# Editing a minibinder against a bacterial methyltransferase

The site on this bacterial type 11 methyltransferase mixes nonpolar side chains, charged groups and strand backbone. A binder must cover the oily surface while replacing the hydrogen bonds that polar groups give up with water. The starting design, a 91-residue minibinder, meets it mainly with a helix and a strand. All structures and binding outcomes here are computational estimates, and none has been measured.

Target sequence: MDEMMRVLRPGGMIIIFETMGTGYETPNPPEFLKPYYDELVQEYGFSHKWIRTDYQFDNTLQAEQLTRFFFSDELADRVASRKLVQLPECAGVWWLQL

Starting binder: DALDLMRQLAPKMLSAILELERDNDKDEVPAFVKKTNPNSPEHGVTLEFFATYDKKTDTISVAAADDAGMANAKTIDADDLDFDFVLDAIQ

The predicted pose of the binder on its target:
């Protein structure tokens, strides 16, 4: 935050993208990120919204392997058992006009 | 790898950036953009860059979020902005 404020001055904008839940079709943010999101809005005054930014894979093997590598064994097992080639992703958008 | 995943998010992310910058009343809108993927701390990736919108020309200038990158910003028409351009600009 302080670093961003040093570079941007009145007239600039800060835009942050962060997950609000991988594998969910509507926001279900990870518990460890909720304090950070609360801080952005409550302490720094960021505006926020969310968008869908789903991952698309070429095949079910790729979907499982990449999901296990980047996200979790639990989510990868779900992807494999349901034979998914698309993984829902909810992305939060936070912005602050300076 | 991590960049391939970010590439899949990129169209929606860049569209959101342009929407926010174009809706601003100012002639020039500098923005610091940050995207973090902390789902796996060992594989987490952070992407940070400046994206400056020029309303008069409808262009975006992209630079790495450090002093050297800002000196070497690269400009593209806003309608042509894609993730490959961002990656090239921030190297």
């Amino acid at each position: 935050m302080d670093e961003m404020m040093r570079v941007l001055r009145p007239g600039g904008m800060i835009i942050i993208f962060e997950t609000m839940g991988t594998g969910y079709e509507t926001p279900n943010p990870p518990e460890f990120l909720k304090p950070y999101y609360d801080e952005l809005v409550q302490e720094y005054g960021f505006s926020h919204k969310w968008i869908r930014t789903d991952y698309q894979f070429d095949n079910t093997l790729q979907a499982e392997q990449l999901t296990r590598f980047f996200f979790s064994d639990e989510l990868a097992d779900r992807v494999a058992s349901r034979k998914l080639v698309q993984l829902p992703e909810c992305a939060g958008v936070w912005w602050l006009q300076l | 790898d991590a960049l391939d995943l970010m590439r899949q998010l990129a169209p929606k992310m860049l569209s959101a950036i342009l929407e926010l910058e174009r809706d601003n009343d100012k002639d020039e809108v500098p923005a610091f953009v940050k995207k973090t993927n902390p789902n796996s701390p060992e594989h987490g990736v952070t992407l940070e860059f400046f994206a400056t919108y020029d309303k008069k020309t409808d262009t975006i200038s992209v630079a790495a979020a450090d002093d050297a990158g800002m000196a070497n910003a690269k400009t593209i028409d806003a309608d042509d902005l894609d993730f490959d351009f961002v990656l090239d600009a921030i190297q």

Edited positions always belong to the binder, and the residues they contact to the target.

## Round 1

L20->W/K26->N alters a helix leucine lying against target I15 and W95 and a loop lysine touching G11. Against the target, this form is predicted to perform far worse than the running best. No reliable bound arrangement emerges. Tryptophan may be too large here, although the two edits cannot be separated.

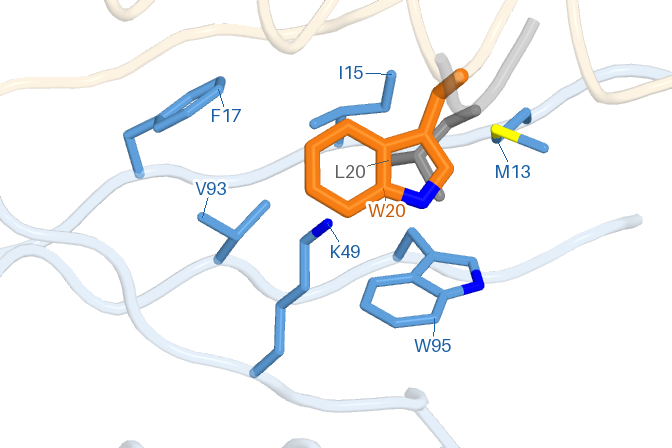
L20->W near target I15, F17 and W95, with the old side chain gray, the new one orange and target residues blue. Each close-up shows one of several predicted models, with close polar atoms joined by dashes; a bond that most other predictions lack is treated as absent in the text.

## Round 2

In P30->Y/F32->L/M70->F, P30 touches target G12 and pairs with the M13 backbone, F32 covers M4 and L8 while pairing with M13 and I15, and M70 has no stable contact. These edits yield a far looser predicted binder. The pose shifts: Y30 takes over the backbone partners of position 32, and L32 moves along to target I15 and F17. This two-residue slip in strand register is a plausible cause.

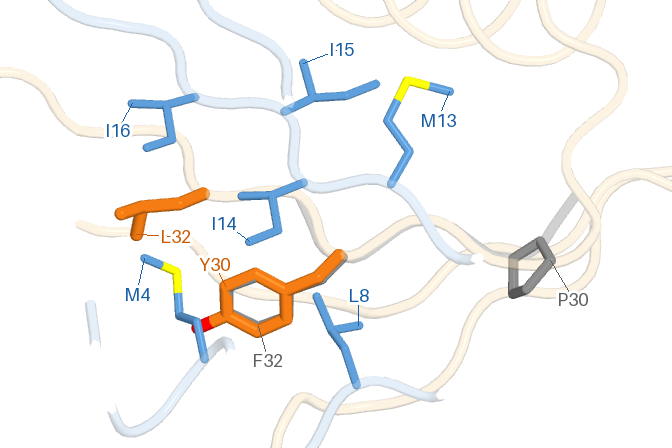
F32->L and P30->Y near target M4, L8, M13 and I15, with the old binder overlaid on the new pose.

## Round 3

The change is D1->G/L9->K/P38->V. D1 grazes target F70, L9 rests on T53 and Y55, and P38 on F32 and L33. Predicted effect on the binder's hold: tighter. K9 preserves the leucine's packing and adds a hydrogen bond to target T53 and a salt bridge to E89, while V38 retains only L33. Lysine probably suits this spot because its stem is nonpolar and its tip charged. All three edits are carried forward.

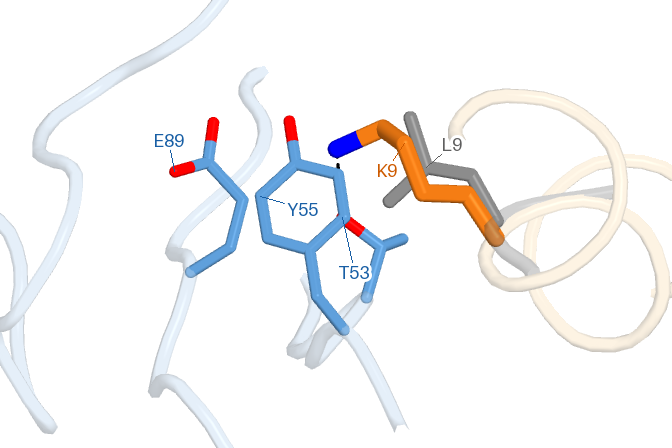
L9->K beside target T53, Y55 and E89.

## Round 4

K34->T/T36->S/V38->M edits the strand, where K34 touches target M4 and pairs with I15 and F17, T36 bonds to F17 and E18, and V38 touches L33. This form is predicted to perform on a par with the running best. The backbone bonds persist, perhaps explaining the tolerance, and M38's added contacts with target E18 and F32 bring no net benefit. The edits are set aside.

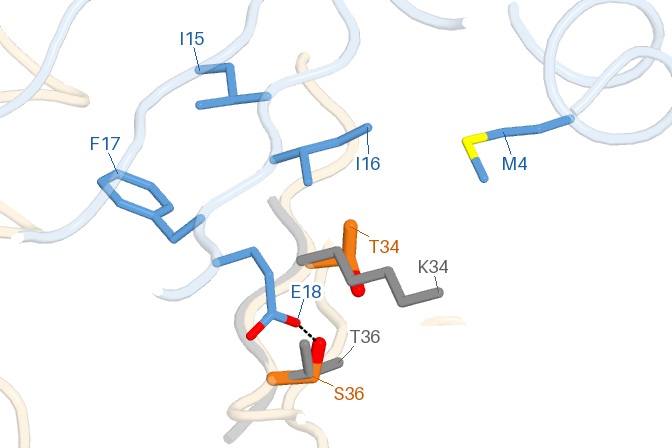
K34->T and T36->S alongside target M4, I15, I16, F17 and E18.

## Round 5

K9->S/A31->L/H43->Y replaces the lysine bridging to target E89, an alanine against M13 and I15, and a histidine that touches F69 and F70 and bonds to the F69 backbone. The result is a looser binder in the prediction. S9 keeps only target T53, Y43 keeps only F70, and L31 assumes the backbone pairing normally made by position 32. Lost polar bonds and a displaced strand could both contribute.

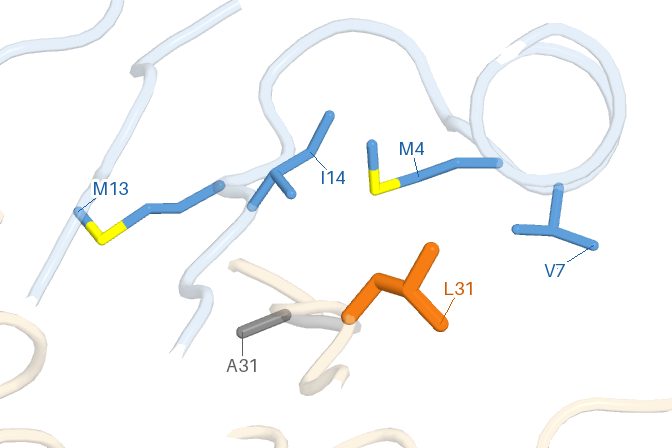
A31->L near target M4, V7, M13 and I14, with the old binder overlaid on the new pose.

## Round 6

In E21->L/T36->S/F50->N, E21 brushes target M13, T36 bonds to F17 and E18, and F50 lies on V7 and L8. The modelled hold on the target is tighter. S36 bonds as before, L21 lightly meets M13 and I15, and N50 gives up the phenylalanine's packing. Binder P30 and A31 now engage target R9, and binder F32 reaches V7. Removing a bulky ring may let the strand settle, though no edit is isolated. All three are kept.

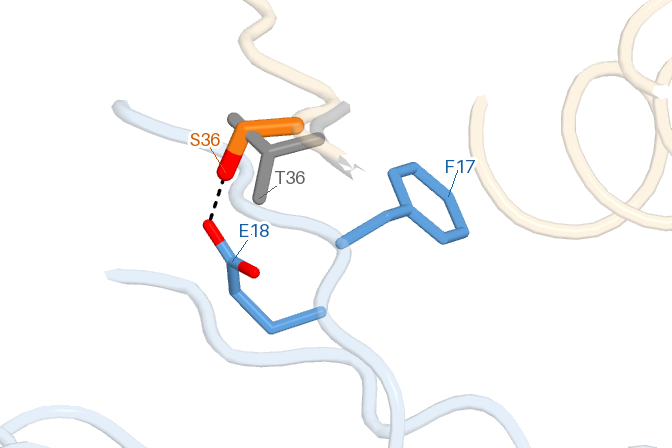
T36->S beside target F17 and E18.

## Round 7

A16->K/A51->Y enlarges two alanines, one against target F17 and one whose backbone bonds to R9. This form is expected to perform worse than the running best. Y51 keeps its bond, but K16 brings a positive charge near target K49, and binder E19 loses its salt bridge to that lysine. Repulsion is a likely explanation.

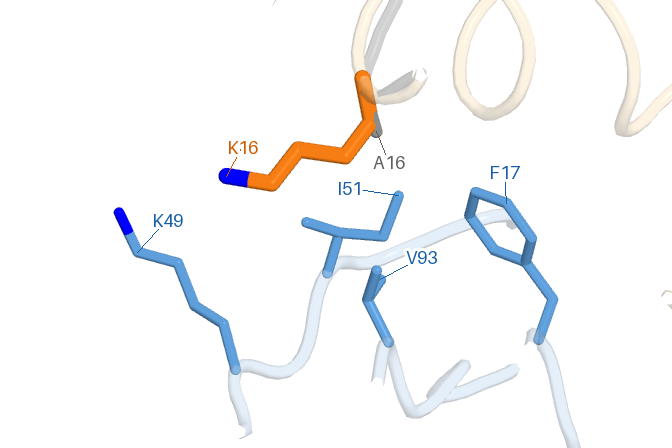
A16->K among target F17, K49, I51 and V93.

## Round 8

K35->M/N39->L replaces a lysine lying on target F17 and an asparagine that touches T19 and bonds to T22. The pair yields a tighter predicted binder. M35 stays on F17, while L39 turns to F70 and F71. Binder N37 and V38 gain hydrogen bonds to target Y55 and E18, though K9 loses those to T53 and Y55. Covering aromatic rings with uncharged, oily side chains probably helps, and both edits join the running best.

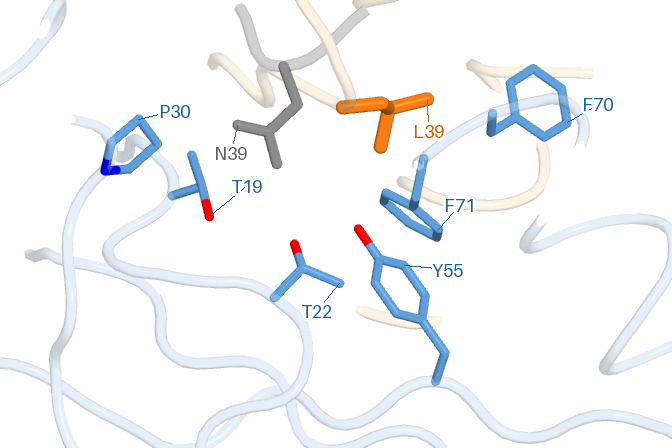
N39->L near target T19, T22, F70 and F71.

## Round 9

The change is A2->K/N24->G/L39->V. A2 scarcely reaches target F70, N24 bonds to Q97, and L39 covers F70 and F71. Predicted effect on the hold: neither tighter nor looser. K2 leans on F70, the Q97 bond disappears, and V39 still meets both rings, suggesting that a smaller aliphatic group suffices. The running best stays.

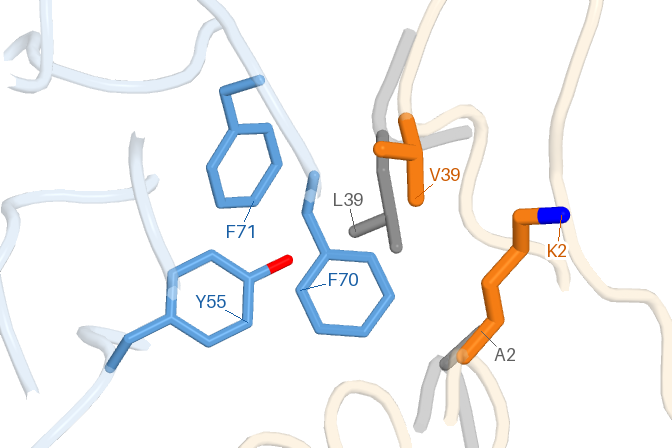
L39->V and A2->K near target Y55, F70 and F71.

## Round 10

A2->R/K26->H alters the same alanine near target F70 and the lysine now bonded to the G11 backbone. This form is computed to perform about as well as the running best, and is not adopted. R2 rests on F70, while H26 finds no lasting partner. The loop's bond may be dispensable, or its loss may be offset.

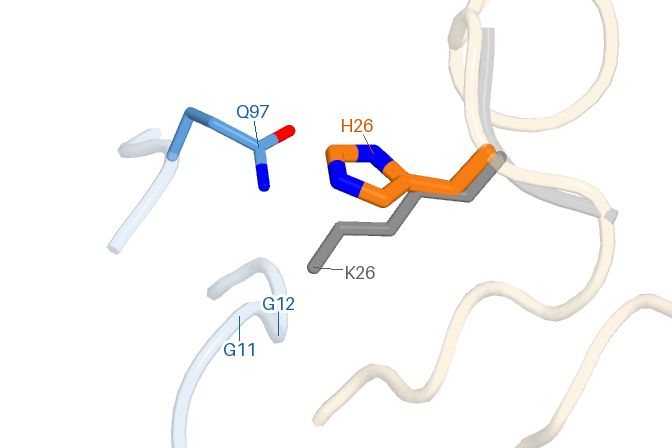
K26->H near target G11, G12 and Q97.

## Round 11

In K34->I/A68->Q, K34 pairs with target I15 and F17, and the A68 backbone bonds to R9. The edits yield a binder predicted to be equivalent to the running best, which stays. I34 preserves the pairing and adds target M4 and I16, while Q68 switches to V7. As in round 4, position 34 seems to matter chiefly for its backbone.

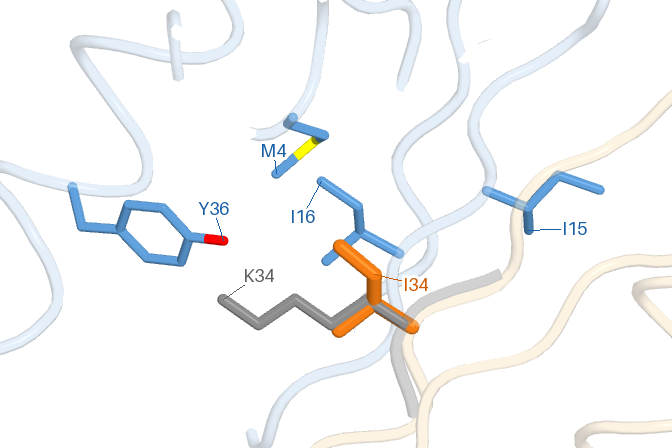
K34->I among target M4, I15, I16 and Y36.

## Round 12

The change is F32->Y/S36->N/L39->P. F32 covers target M4, V7 and L8, S36 pairs with F17, and L39 lies on F70 and F71. Predicted effect on the hold: looser. Y32 loses V7, N36 adds contact with E18, and P39 still meets both rings. The contacts do not settle the cause, but a hydroxyl in an oily pocket or a proline in a strand could be costly.

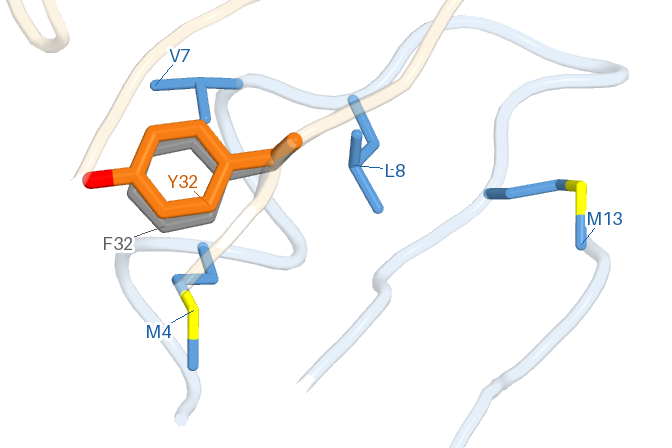
F32->Y against target M4, V7, L8 and M13.

## Round 13

K12->R/I17->M/L20->A edits the helix, where K12 touches target T53, I17 touches I15 and F17, and L20 touches I15 and W95. Predicted performance matches the running best, which is retained. R12 adds a bond to the R52 backbone, M17 keeps only F17, and A20 loses most of its packing. Taken with round 1, position 20 appears to accept shrinking more readily than enlargement.

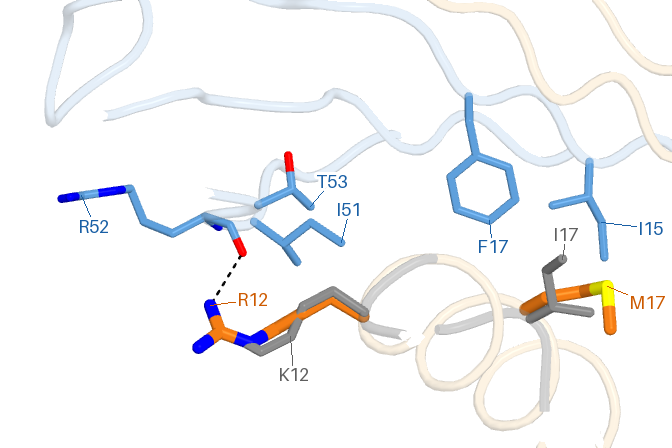
K12->R and I17->M near target I15, F17, R52 and T53.

## Round 14

L5->F/P30->V replaces a leucine set among target Y55, F70 and F71 and a proline touching R9 and G12. The modelled binder is equivalent to the running best, so neither edit is kept. F5 also reaches target F57, while V30 retains only its backbone pairing with M13. The aromatic pocket seems to have room for a ring, with any benefit perhaps cancelled by lost contacts around R9.

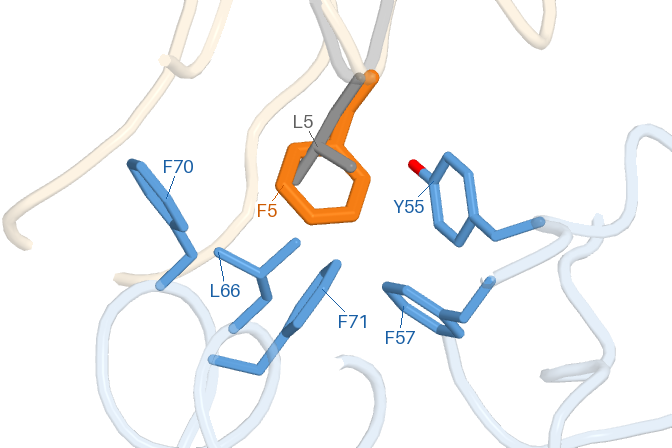
L5->F among target Y55, F57, F70 and F71.

## Round 15

The change is L5->D/N37->S/M70->L. L5 occupies the aromatic pocket, N37 bonds to target Y55, and M70 touches R9. Predicted effect on the hold: far looser. D5 loses F70 and F71, S37 loses its hydrogen bond, and L70 stays on R9. The likeliest cost is a carboxylate drawn out of water into nonpolar surroundings.

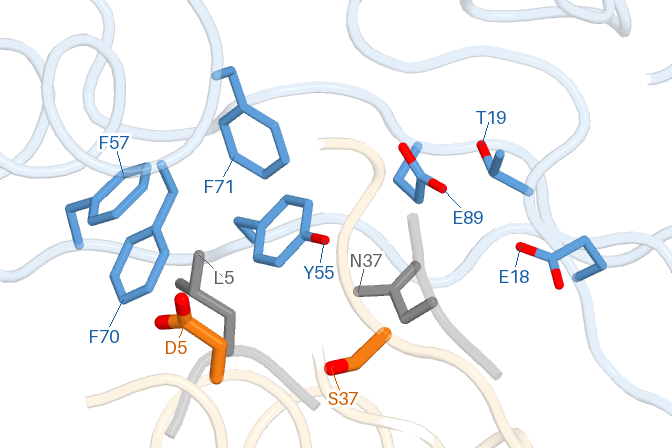
L5->D and N37->S near target Y55, F57, F70 and F71.

## Round 16

In I17->L/V29->P/F32->L, I17 touches target I15 and F17, V29 touches M13, and F32 covers M4, V7 and L8. This form is predicted to perform level with the running best, which stands. L17 keeps both partners, P29 moves to R9 and G11, and L32 retains M4, V7 and its backbone pairing. Leucine at 32 therefore seems insufficient to explain the slip in round 2.

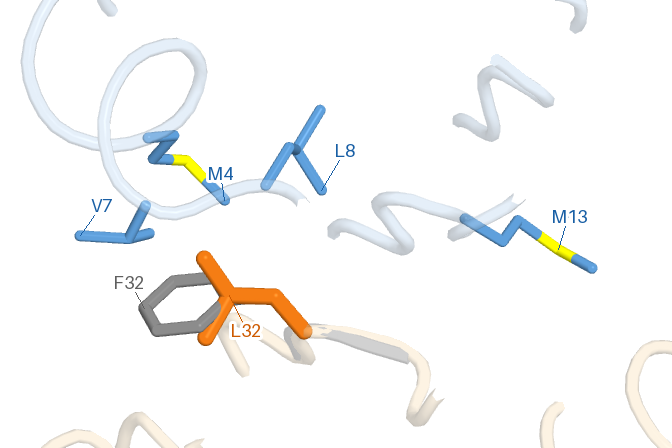
F32->L against target M4, V7, L8 and M13.

## Round 17

M13->L/S36->Y/N37->R alters a methionine on target F17, a serine paired with that residue's backbone, and the asparagine bonded to Y55. The edits yield a looser predicted binder. L13 stays on F17 and Y36 adds I16 and E18, but R37 only skims its neighbours. Losing the Y55 bond, as in round 15, may contribute.

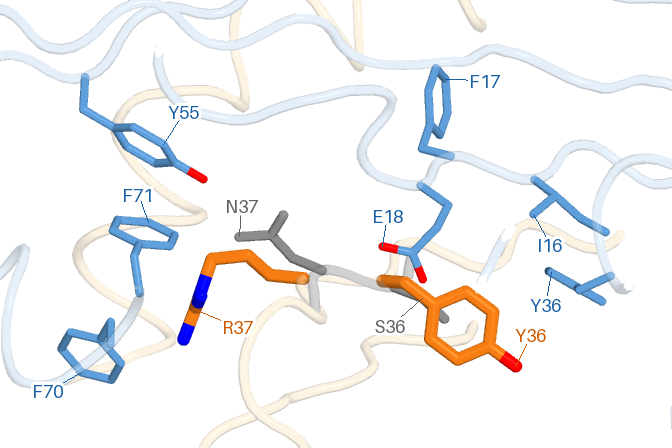
S36->Y and N37->R near target I16, E18, Y55, F70 and F71.

## The best design and what the target wants

The overall best comes from round 8 and carries D1->G/L9->K/E21->L/K35->M/T36->S/P38->V/N39->L/F50->N. It is predicted to bind far better than the starting design, with a confidently modelled interface.

Final binder: GALDLMRQKAPKMLSAILELLRDNDKDEVPAFVKMSNVLSPEHGVTLEFNATYDKKTDTISVAAADDAGMANAKTIDADDLDFDFVLDAIQ

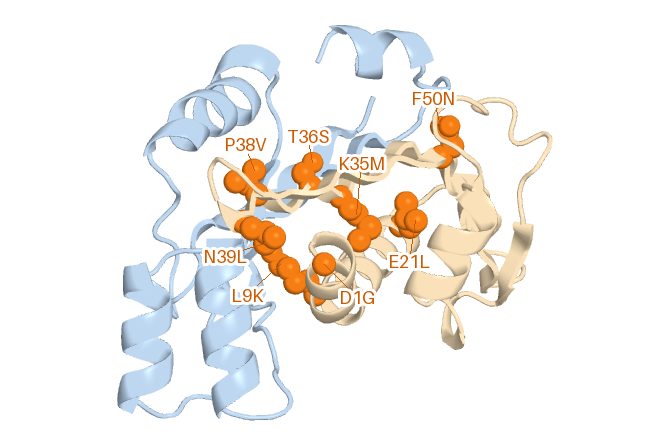
The final complex, with the target pale blue, the binder pale orange and side chains that differ from the start as orange spheres.

The predictions favor a binder strand that pairs in register with target M13, I15 and F17 through positions 30, 32, 34 and 36. They also favor nonpolar side chains on the oily patches: leucine or phenylalanine at 5 and leucine or valine at 39 against target F70 and F71, phenylalanine or leucine at 32 against M4 and V7, and aliphatic residues at 13, 16, 17 and 35 around F17.

At the polar margins, the favored design places binder K9 by target E89, E19 by K49, N37 by Y55 and H43 by the F69 backbone. Binder positions 2, 24, 26 and 34 appear permissive.

The predictions disfavor an acid at 5, a positive charge at 16, tryptophan at 20, and bulky residues at 30 or 31 that accompany a shifted strand. Because every round combines edits, these single-position preferences remain inferences.